Binder edits against a Mor transcription activator domain-containing protein

The target is a Mor transcription activator domain-containing protein, with this sequence: MGMTMNIYEKLKPMENDLRLVYKHGGRVACEIFRDLEIYEEYQKSNAPKMERYTFISEQFKISESLVRAIIKQMGKKICS

The starting minibinder is: DLLDLPDDPAENETPEERTLRKAIYVRRGRRAARVLREILADLGDEPEAARLRRLYRRIRRYIHRTKVRTRRRIARGEGSEAALEALNQ

A model of the two together, with the target as the first chain:
């Protein structure tokens, strides 16, 4: 059984590199930074799952279904 | 705020300092691209890969353009050994 990381855990360590590229001329999709924050807000909360989707959707001004999709995506486990 | 890198160049940045800064941007972009490539290799054709593949391509394009411009600065005499080291890593 090897260490299994999710997409969030792989992306988060390079967030500063991505922000550097974005700020200085890359057209890196801004949505990746939003998605990292959404996952962090989800992980920090002790509220029931449905309540988390609601307040995150209001905070980020996107649909609850998109919030759920983002959480599922960021939490997807990958082997490498 | 979490970044240790300067957001804006110093007002009195020399040409050599600018070249080094751009070379560091290339190095940092390559690091991000490497991680993205690893994620994409694992995901294959999964729906989650499409957005990250687009991100990867955008970063690769930025790295290429910035590397070319930085090599031109070095060729004009605005480089340094530090800039060459950073660019080649």
């Amino acid at each position: 059984m090897g260490m299994t990381m999710n997409i969030y855990e792989k992306l988060k360590p390079m967030e500063n590199d991505l922000r550097l590229v974005y700020k200085h001329g890359g057209r890196v999709a801004c949505e990746i930074f939003r998605d990292l924050e959404i996952y962090e807000e989800y992980q920090k909360s002790n509220a029931p799952k449905m309540e988390r989707y609601t307040f995150i959707s209001e905070q980020f001004k996107i649909s609850e279904s998109l919030v759920r999709a983002i959480i599922k995506q960021m939490g997807k486990k990958i082997c490498s | 705020d979490l970044l240790d890198l300067p957001d804006d160049p110093a007002e009195n940045e020399t040409p050599e300092e600018r070249t080094l800064r751009k070379a560091i941007y290339v190095r940092r972009g390559r690091r991000a691209a490497r991680v993205l490539r690893e994620i994409l290799a694992d995901l294959g054709d999964e729906p989650e890969a499409a957005r990250l593949r687009r991100l990867y391509r955008r970063i690769r394009r930025y790295i290429h353009r910035t590397k070319v411009r930085t090599r031109r600065r070095i060729a004009r005499g605005e480089g340094s050994e530090a800039a060459l080291e950073a660019l080649n890593q």

All structures and binding effects here are computed predictions, and none has been measured.

The first design makes two edits to the binder: R31H in helix 1 and E48R in the loop after it. Arg31 forms a salt bridge with target Asp17, and Glu48 rests against target Gln73 and Lys76. The pair is predicted to bind far worse. His31 only grazes the target, while Arg48, despite a backbone hydrogen bond to Gln73, puts positive charge beside Lys76. Lost attraction and new repulsion probably both contribute. The start remains the working design.

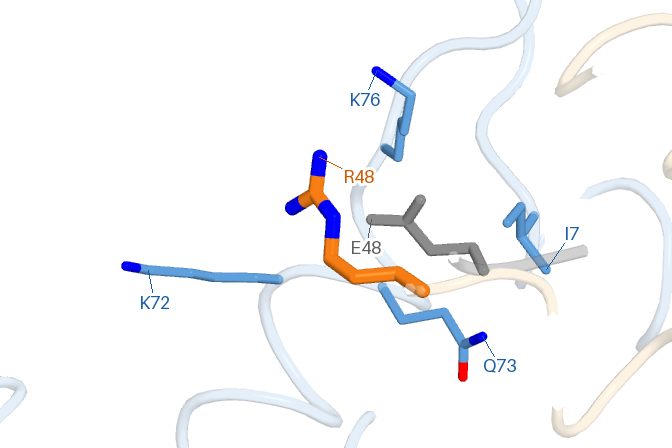
E48R near target Gln73 and Lys76, with the old side chain gray, the new one orange and target residues blue. These views use one predicted model apiece and draw its polar contacts as dashes; a bond that most other predictions lack is treated as absent in the text.

Next, R31K changes the same partner of target Asp17, and L36K replaces a helix 1 leucine lying against target Met14. Predicted affinity decreases sharply, and no reliable bound arrangement emerges. Charge in a hydrophobic contact is a plausible cause, though the edits cannot be separated. Both are dropped.

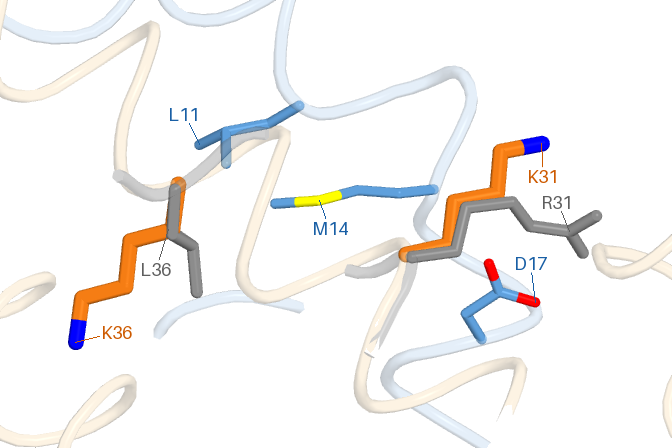
R31K and L36K overlaid on the working design's pose, with target Leu11, Met14 and Asp17.

E38F and I39L alter neighbors in helix 1. Glu38 pairs with target Lys10, and Ile39 nestles among target Lys10, Leu11 and Ile78. The result is a large predicted loss. Leu39 keeps those partners, but Phe38 finds no lasting contact. The missing salt bridge is the obvious suspect, although leucine's different branching may also matter.

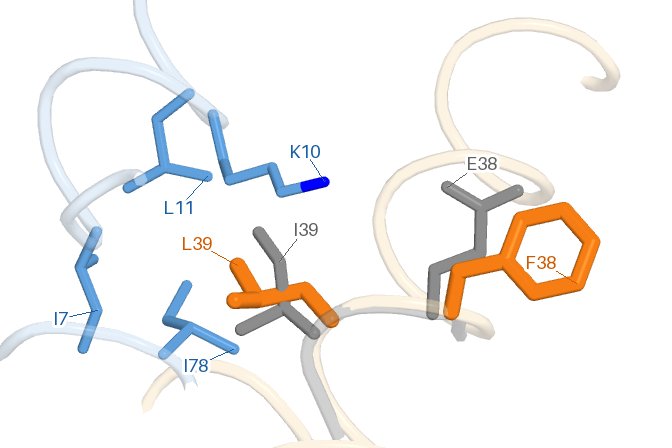
E38F and I39L with target Ile7, Lys10, Leu11 and Ile78.

D42N edits a helix 1 residue touching target Ile78 and Cys79, while L55F edits a helix 2 residue touching target Leu18 and Val28. Predicted binding is about the same, so neither is kept. Asn42 hydrogen bonds to the Cys79 backbone, and Phe55 trades Val28 for target Cys30 and Ile32. The changes may each be tolerated, or may cancel.

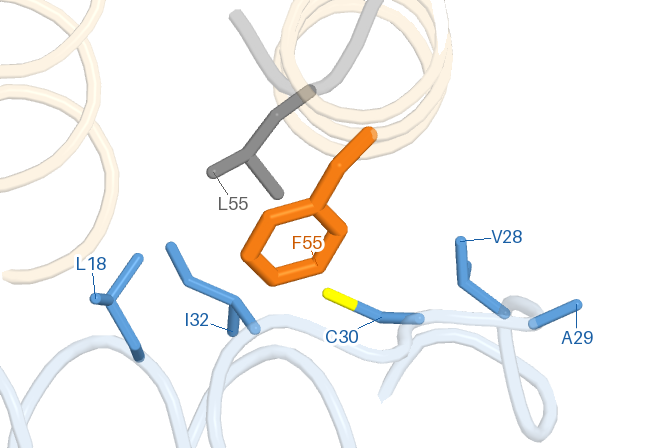
L55F among target Leu18, Val28, Cys30 and Ile32.

Another design pairs L55M, at that same contact with target Leu18 and Val28, with E46I, where a loop glutamate leans on target Lys76. It is predicted to bind worse. Met55 shifts to target Ile32, and Ile46 hardly reaches Lys76. Removing an acid near the lysine and disturbing the leucine's fit could each carry a cost.

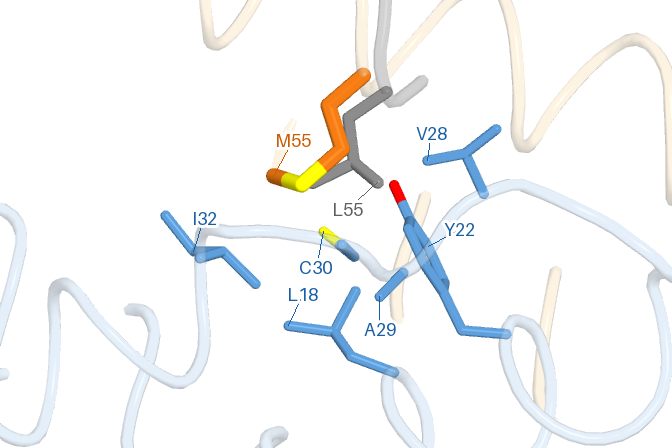
L55M with target Leu18, Val28 and Ile32.

D42I on its own replaces the aspartate beside target Ile78 and Cys79. Predicted affinity decreases. Ile42 retains Ile78 but loses Cys79, suggesting that a small polar side chain suits the edge of this target strand better than a branched hydrophobic one.

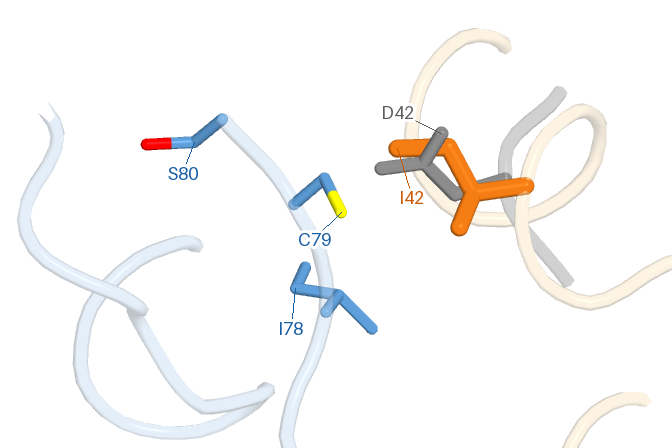
D42I beside target Ile78, Cys79 and Ser80.

Y25Q replaces a helix 1 tyrosine that lies across target Leu20 and His24 and hydrogen bonds to the histidine. Predicted binding is weaker. Gln25 still touches both, but the hydrogen bond is gone, and a flexible amide probably covers this surface less well than a ring.

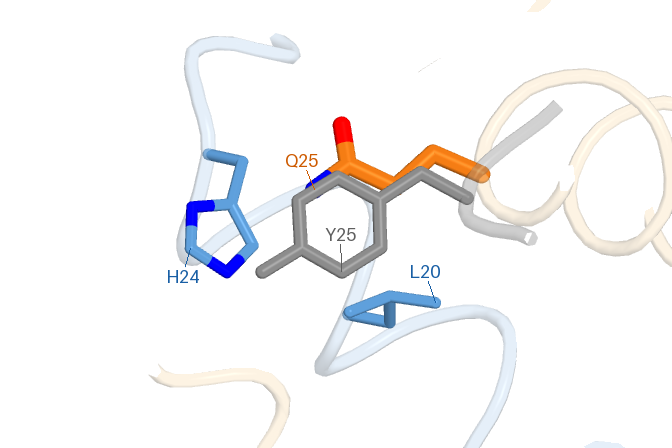
Y25Q with target Leu20 and His24.

L2Y changes a residue in the binder's N-terminal loop that has no consistent target contact. Predicted affinity is essentially unchanged. Tyr2 merely brushes target Asn16, apparently too lightly to matter, and the start is still the working design.

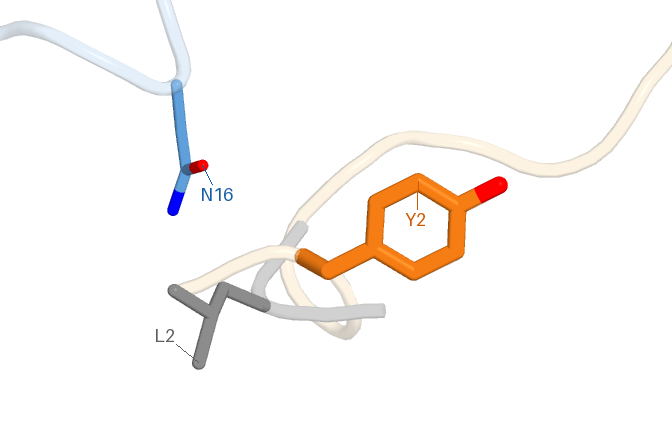
L2Y near target Asn16.

R51L and Y62F both fall in helix 2. Arg51 makes a salt bridge with target Asp35 and a hydrogen bond to target Gln73, while Tyr62 covers target Val21, Gly25 and Gly26. This design is predicted to bind better and becomes the working design. Leu51 settles against target Ile32, and Phe62 contacts target Val21, His24 and Gly26. Hydrophobic packing may be worth more here than polar groups, which must shed water to bind, but neither edit can be credited alone.

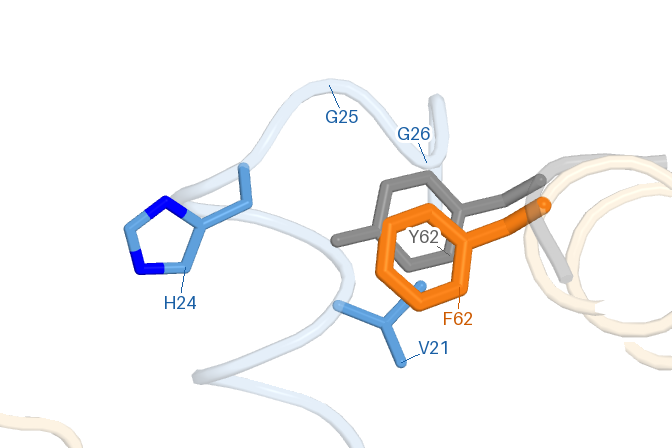
Y62F with target Val21, His24, Gly25 and Gly26.

In helix 1, R28N replaces an arginine that pairs with target Asp17 and rests on target Leu20, and G29M replaces a glycine just within reach of target Val21. A large predicted loss follows, with no dependable model of the complex. Asparagine cannot supply the charge, and methionine may not fit where glycine does.

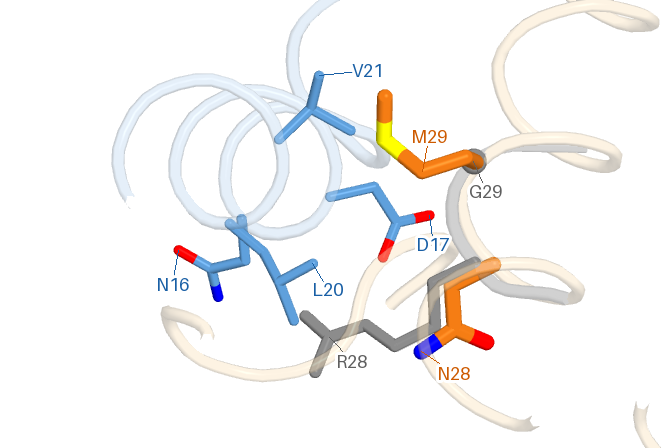
R28N and G29M superimposed on the working design's pose, with target Asp17, Leu20 and Val21.

L36E is a single edit to the leucine against target Met14. Predicted binding is far weaker, and the binder cannot be placed with confidence. Since the design containing L36K fares similarly, this position probably needs a hydrophobic side chain and tolerates neither charge.

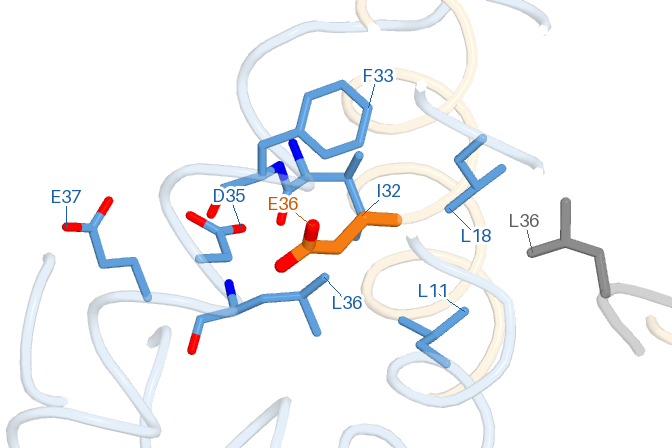
L36E overlaid on the working design's pose, with target Leu11, Leu18 and Ile32.

L5F alters a loop residue with no regular target partner, and V35I enlarges a helix 1 valine touching target Lys10 and Met14. Together they give a predicted loss. Phe5 remains unengaged, while Ile35 keeps only Met14. The smaller valine may fit better, though an effect from the loop cannot be excluded.

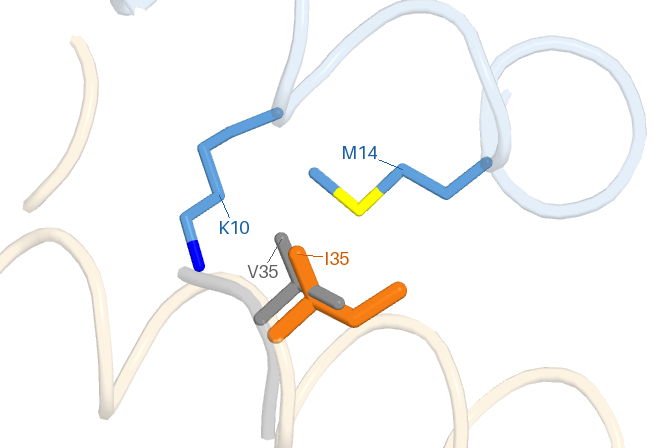
V35I with target Lys10 and Met14.

A32Y and F62W both add bulk. Ala32, in helix 1, lightly touches target Met14, Asp17 and Leu18, and Phe62 sits on target Val21, His24 and Gly26. Predicted affinity decreases greatly. Tyr32 makes fuller contact and Trp62 hydrogen bonds to the His24 backbone, but binder Arg58 loses its hold on target Arg27. The contacts alone do not explain so large a drop; perhaps the bigger rings unseat the helices.

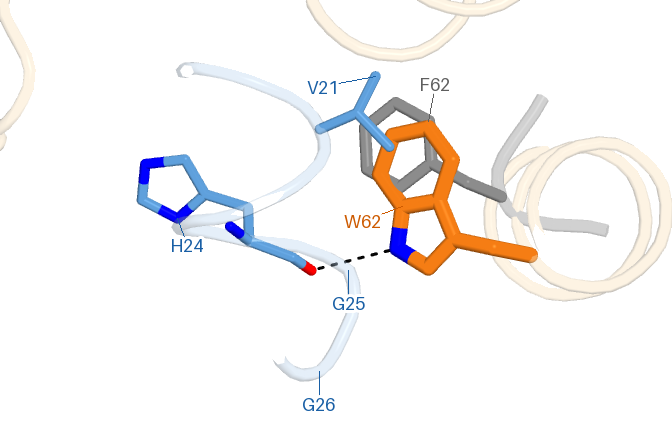
F62W with target Val21, His24, Gly25 and Gly26.

R31H now comes with E48D. In the working design, Arg31 pairs with target Asp17, and Glu48 touches target Gln73 with a backbone hydrogen bond. The combination is predicted to bind worse. Asp48 keeps that bond and adds a salt bridge to target Lys76, but His31 again barely reaches Asp17. The new charge pair apparently cannot make up for the old one.

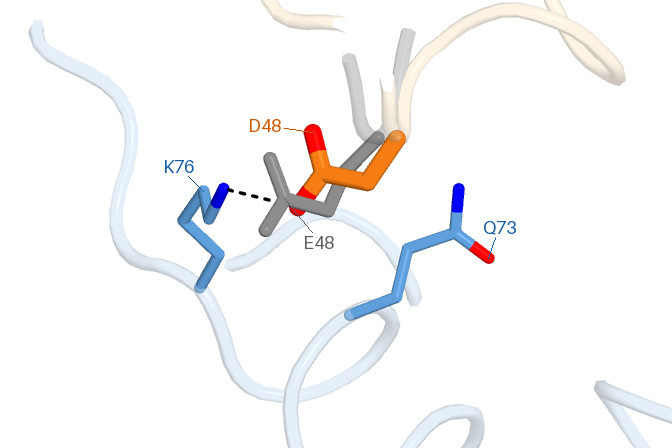
E48D with target Gln73 and Lys76.

R28L and R31F swap both arginines that pair with target Asp17 for hydrophobic residues. The predicted loss is large, and no convincing complex forms in the model. Every design that edits either arginine has lost ground, which suggests that Asp17 is an anchor, although none of those edits is tested singly.

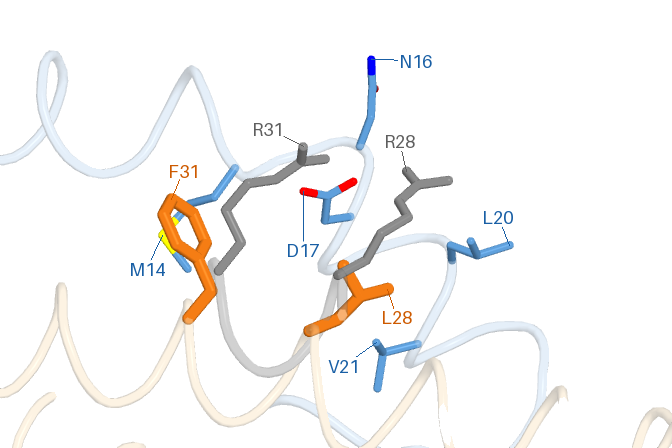
R28L and R31F placed on the working design's pose, with target Met14, Asp17 and Leu20.

T19V changes a helix 1 threonine that makes no sustained contact with the target. Predicted binding holds level. Val19 is likewise away from the interface, which probably explains the indifference, and the edit is not kept.

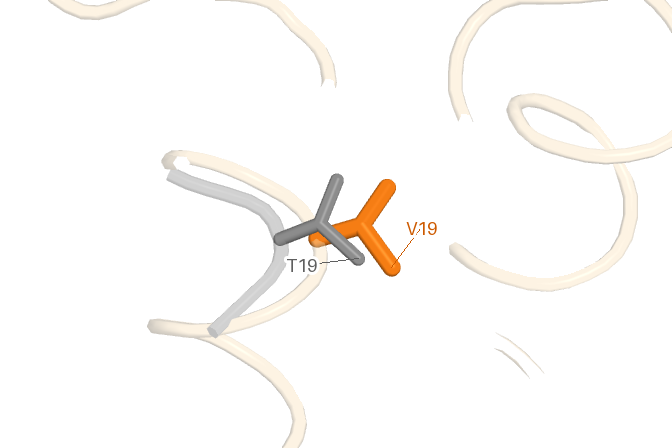
T19V, with no target residue close enough to draw.

E46D and I59V each shorten a side chain. In the working design, loop residue Glu46 only grazes target Lys76, and Ile59 in helix 2 skims target Leu18, Val21 and Val28. Predicted affinity increases, and both edits join the working design. Asp46 forms a salt bridge with Lys76, while Val59 lightly touches Leu18 and Val21. Binder Ile39, Leu51 and Leu55 also pick up target Ile7, Glu31 and Ile32, respectively. The gain may come from the charge pair, closer seating of the helices, or both.

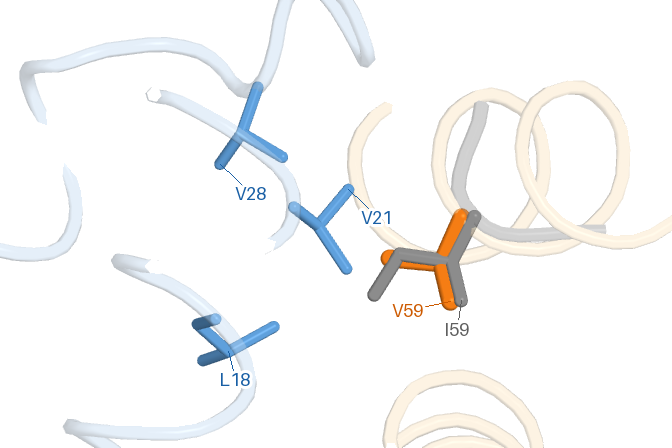
I59V with target Leu18, Val21 and Val28.

R58G removes a helix 2 side chain that lies along target Arg27 and Val28 and hydrogen bonds to the Arg27 backbone. The result is a predicted gain, and the edit is kept. Gly58 scarcely touches Arg27, but binder Arg54 now forms a salt bridge with target Glu31. That pairing, perhaps with less repulsion near Arg27, seems to outweigh the lost contacts and glycine's usual cost in a helix.

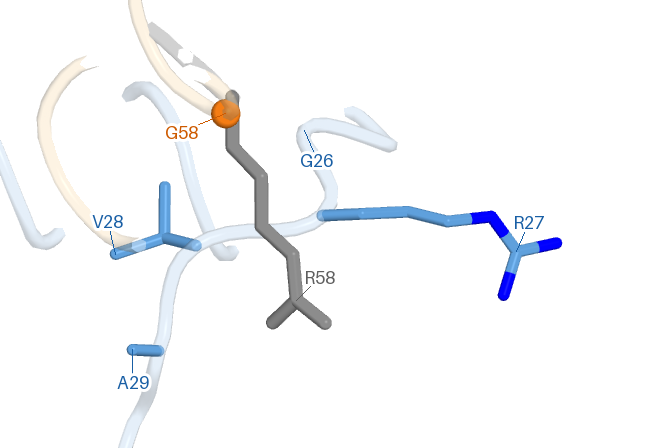
R58G with target Gly26, Arg27, Val28 and Ala29.

The best design overall carries E46D, R51L, R58G, I59V and Y62F, and is predicted to bind far better than the start: DLLDLPDDPAENETPEERTLRKAIYVRRGRRAARVLREILADLGDDPEAALLRRLYRGVRRFIHRTKVRTRRRIARGEGSEAALEALNQ

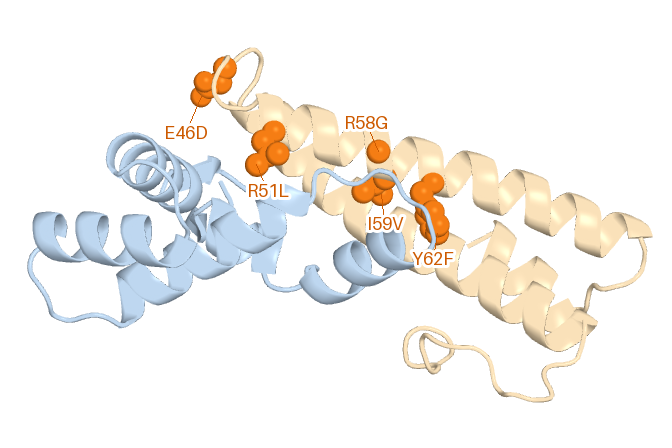
The whole final complex, with the target pale blue, the binder pale orange and side chains that differ from the start as orange spheres.

Against this target, the predictions favor a closely fitted hydrophobic center bordered by matched charges. On the binder, Ala32, Val35, Leu36, Ile39 and Leu43 cover the target patch around Ile7, Leu11, Met14 and Leu18, while binder Leu51 and Leu55 meet target Ile32. Small to medium aliphatic side chains suit these positions. Rings suit binder positions 25 and 62, with tyrosine and phenylalanine both meeting target His24, and a small polar residue suits position 42 beside target Cys79.

Around that center, the predictions favor binder Arg28 and Arg31 for target Asp17, Glu38 for target Lys10, Asp46 for target Lys76 and Arg54 for target Glu31, along with glycine over arginine at binder position 58. They argue against charge at binder position 36, glutamine at 25 and isoleucine at 42. With less certainty, because the edits come in pairs, they also disfavor giving up the salt bridges to target Asp17 or Lys10, placing positive charge beside target Lys76, and adding bulk at binder positions 32 and 62 together.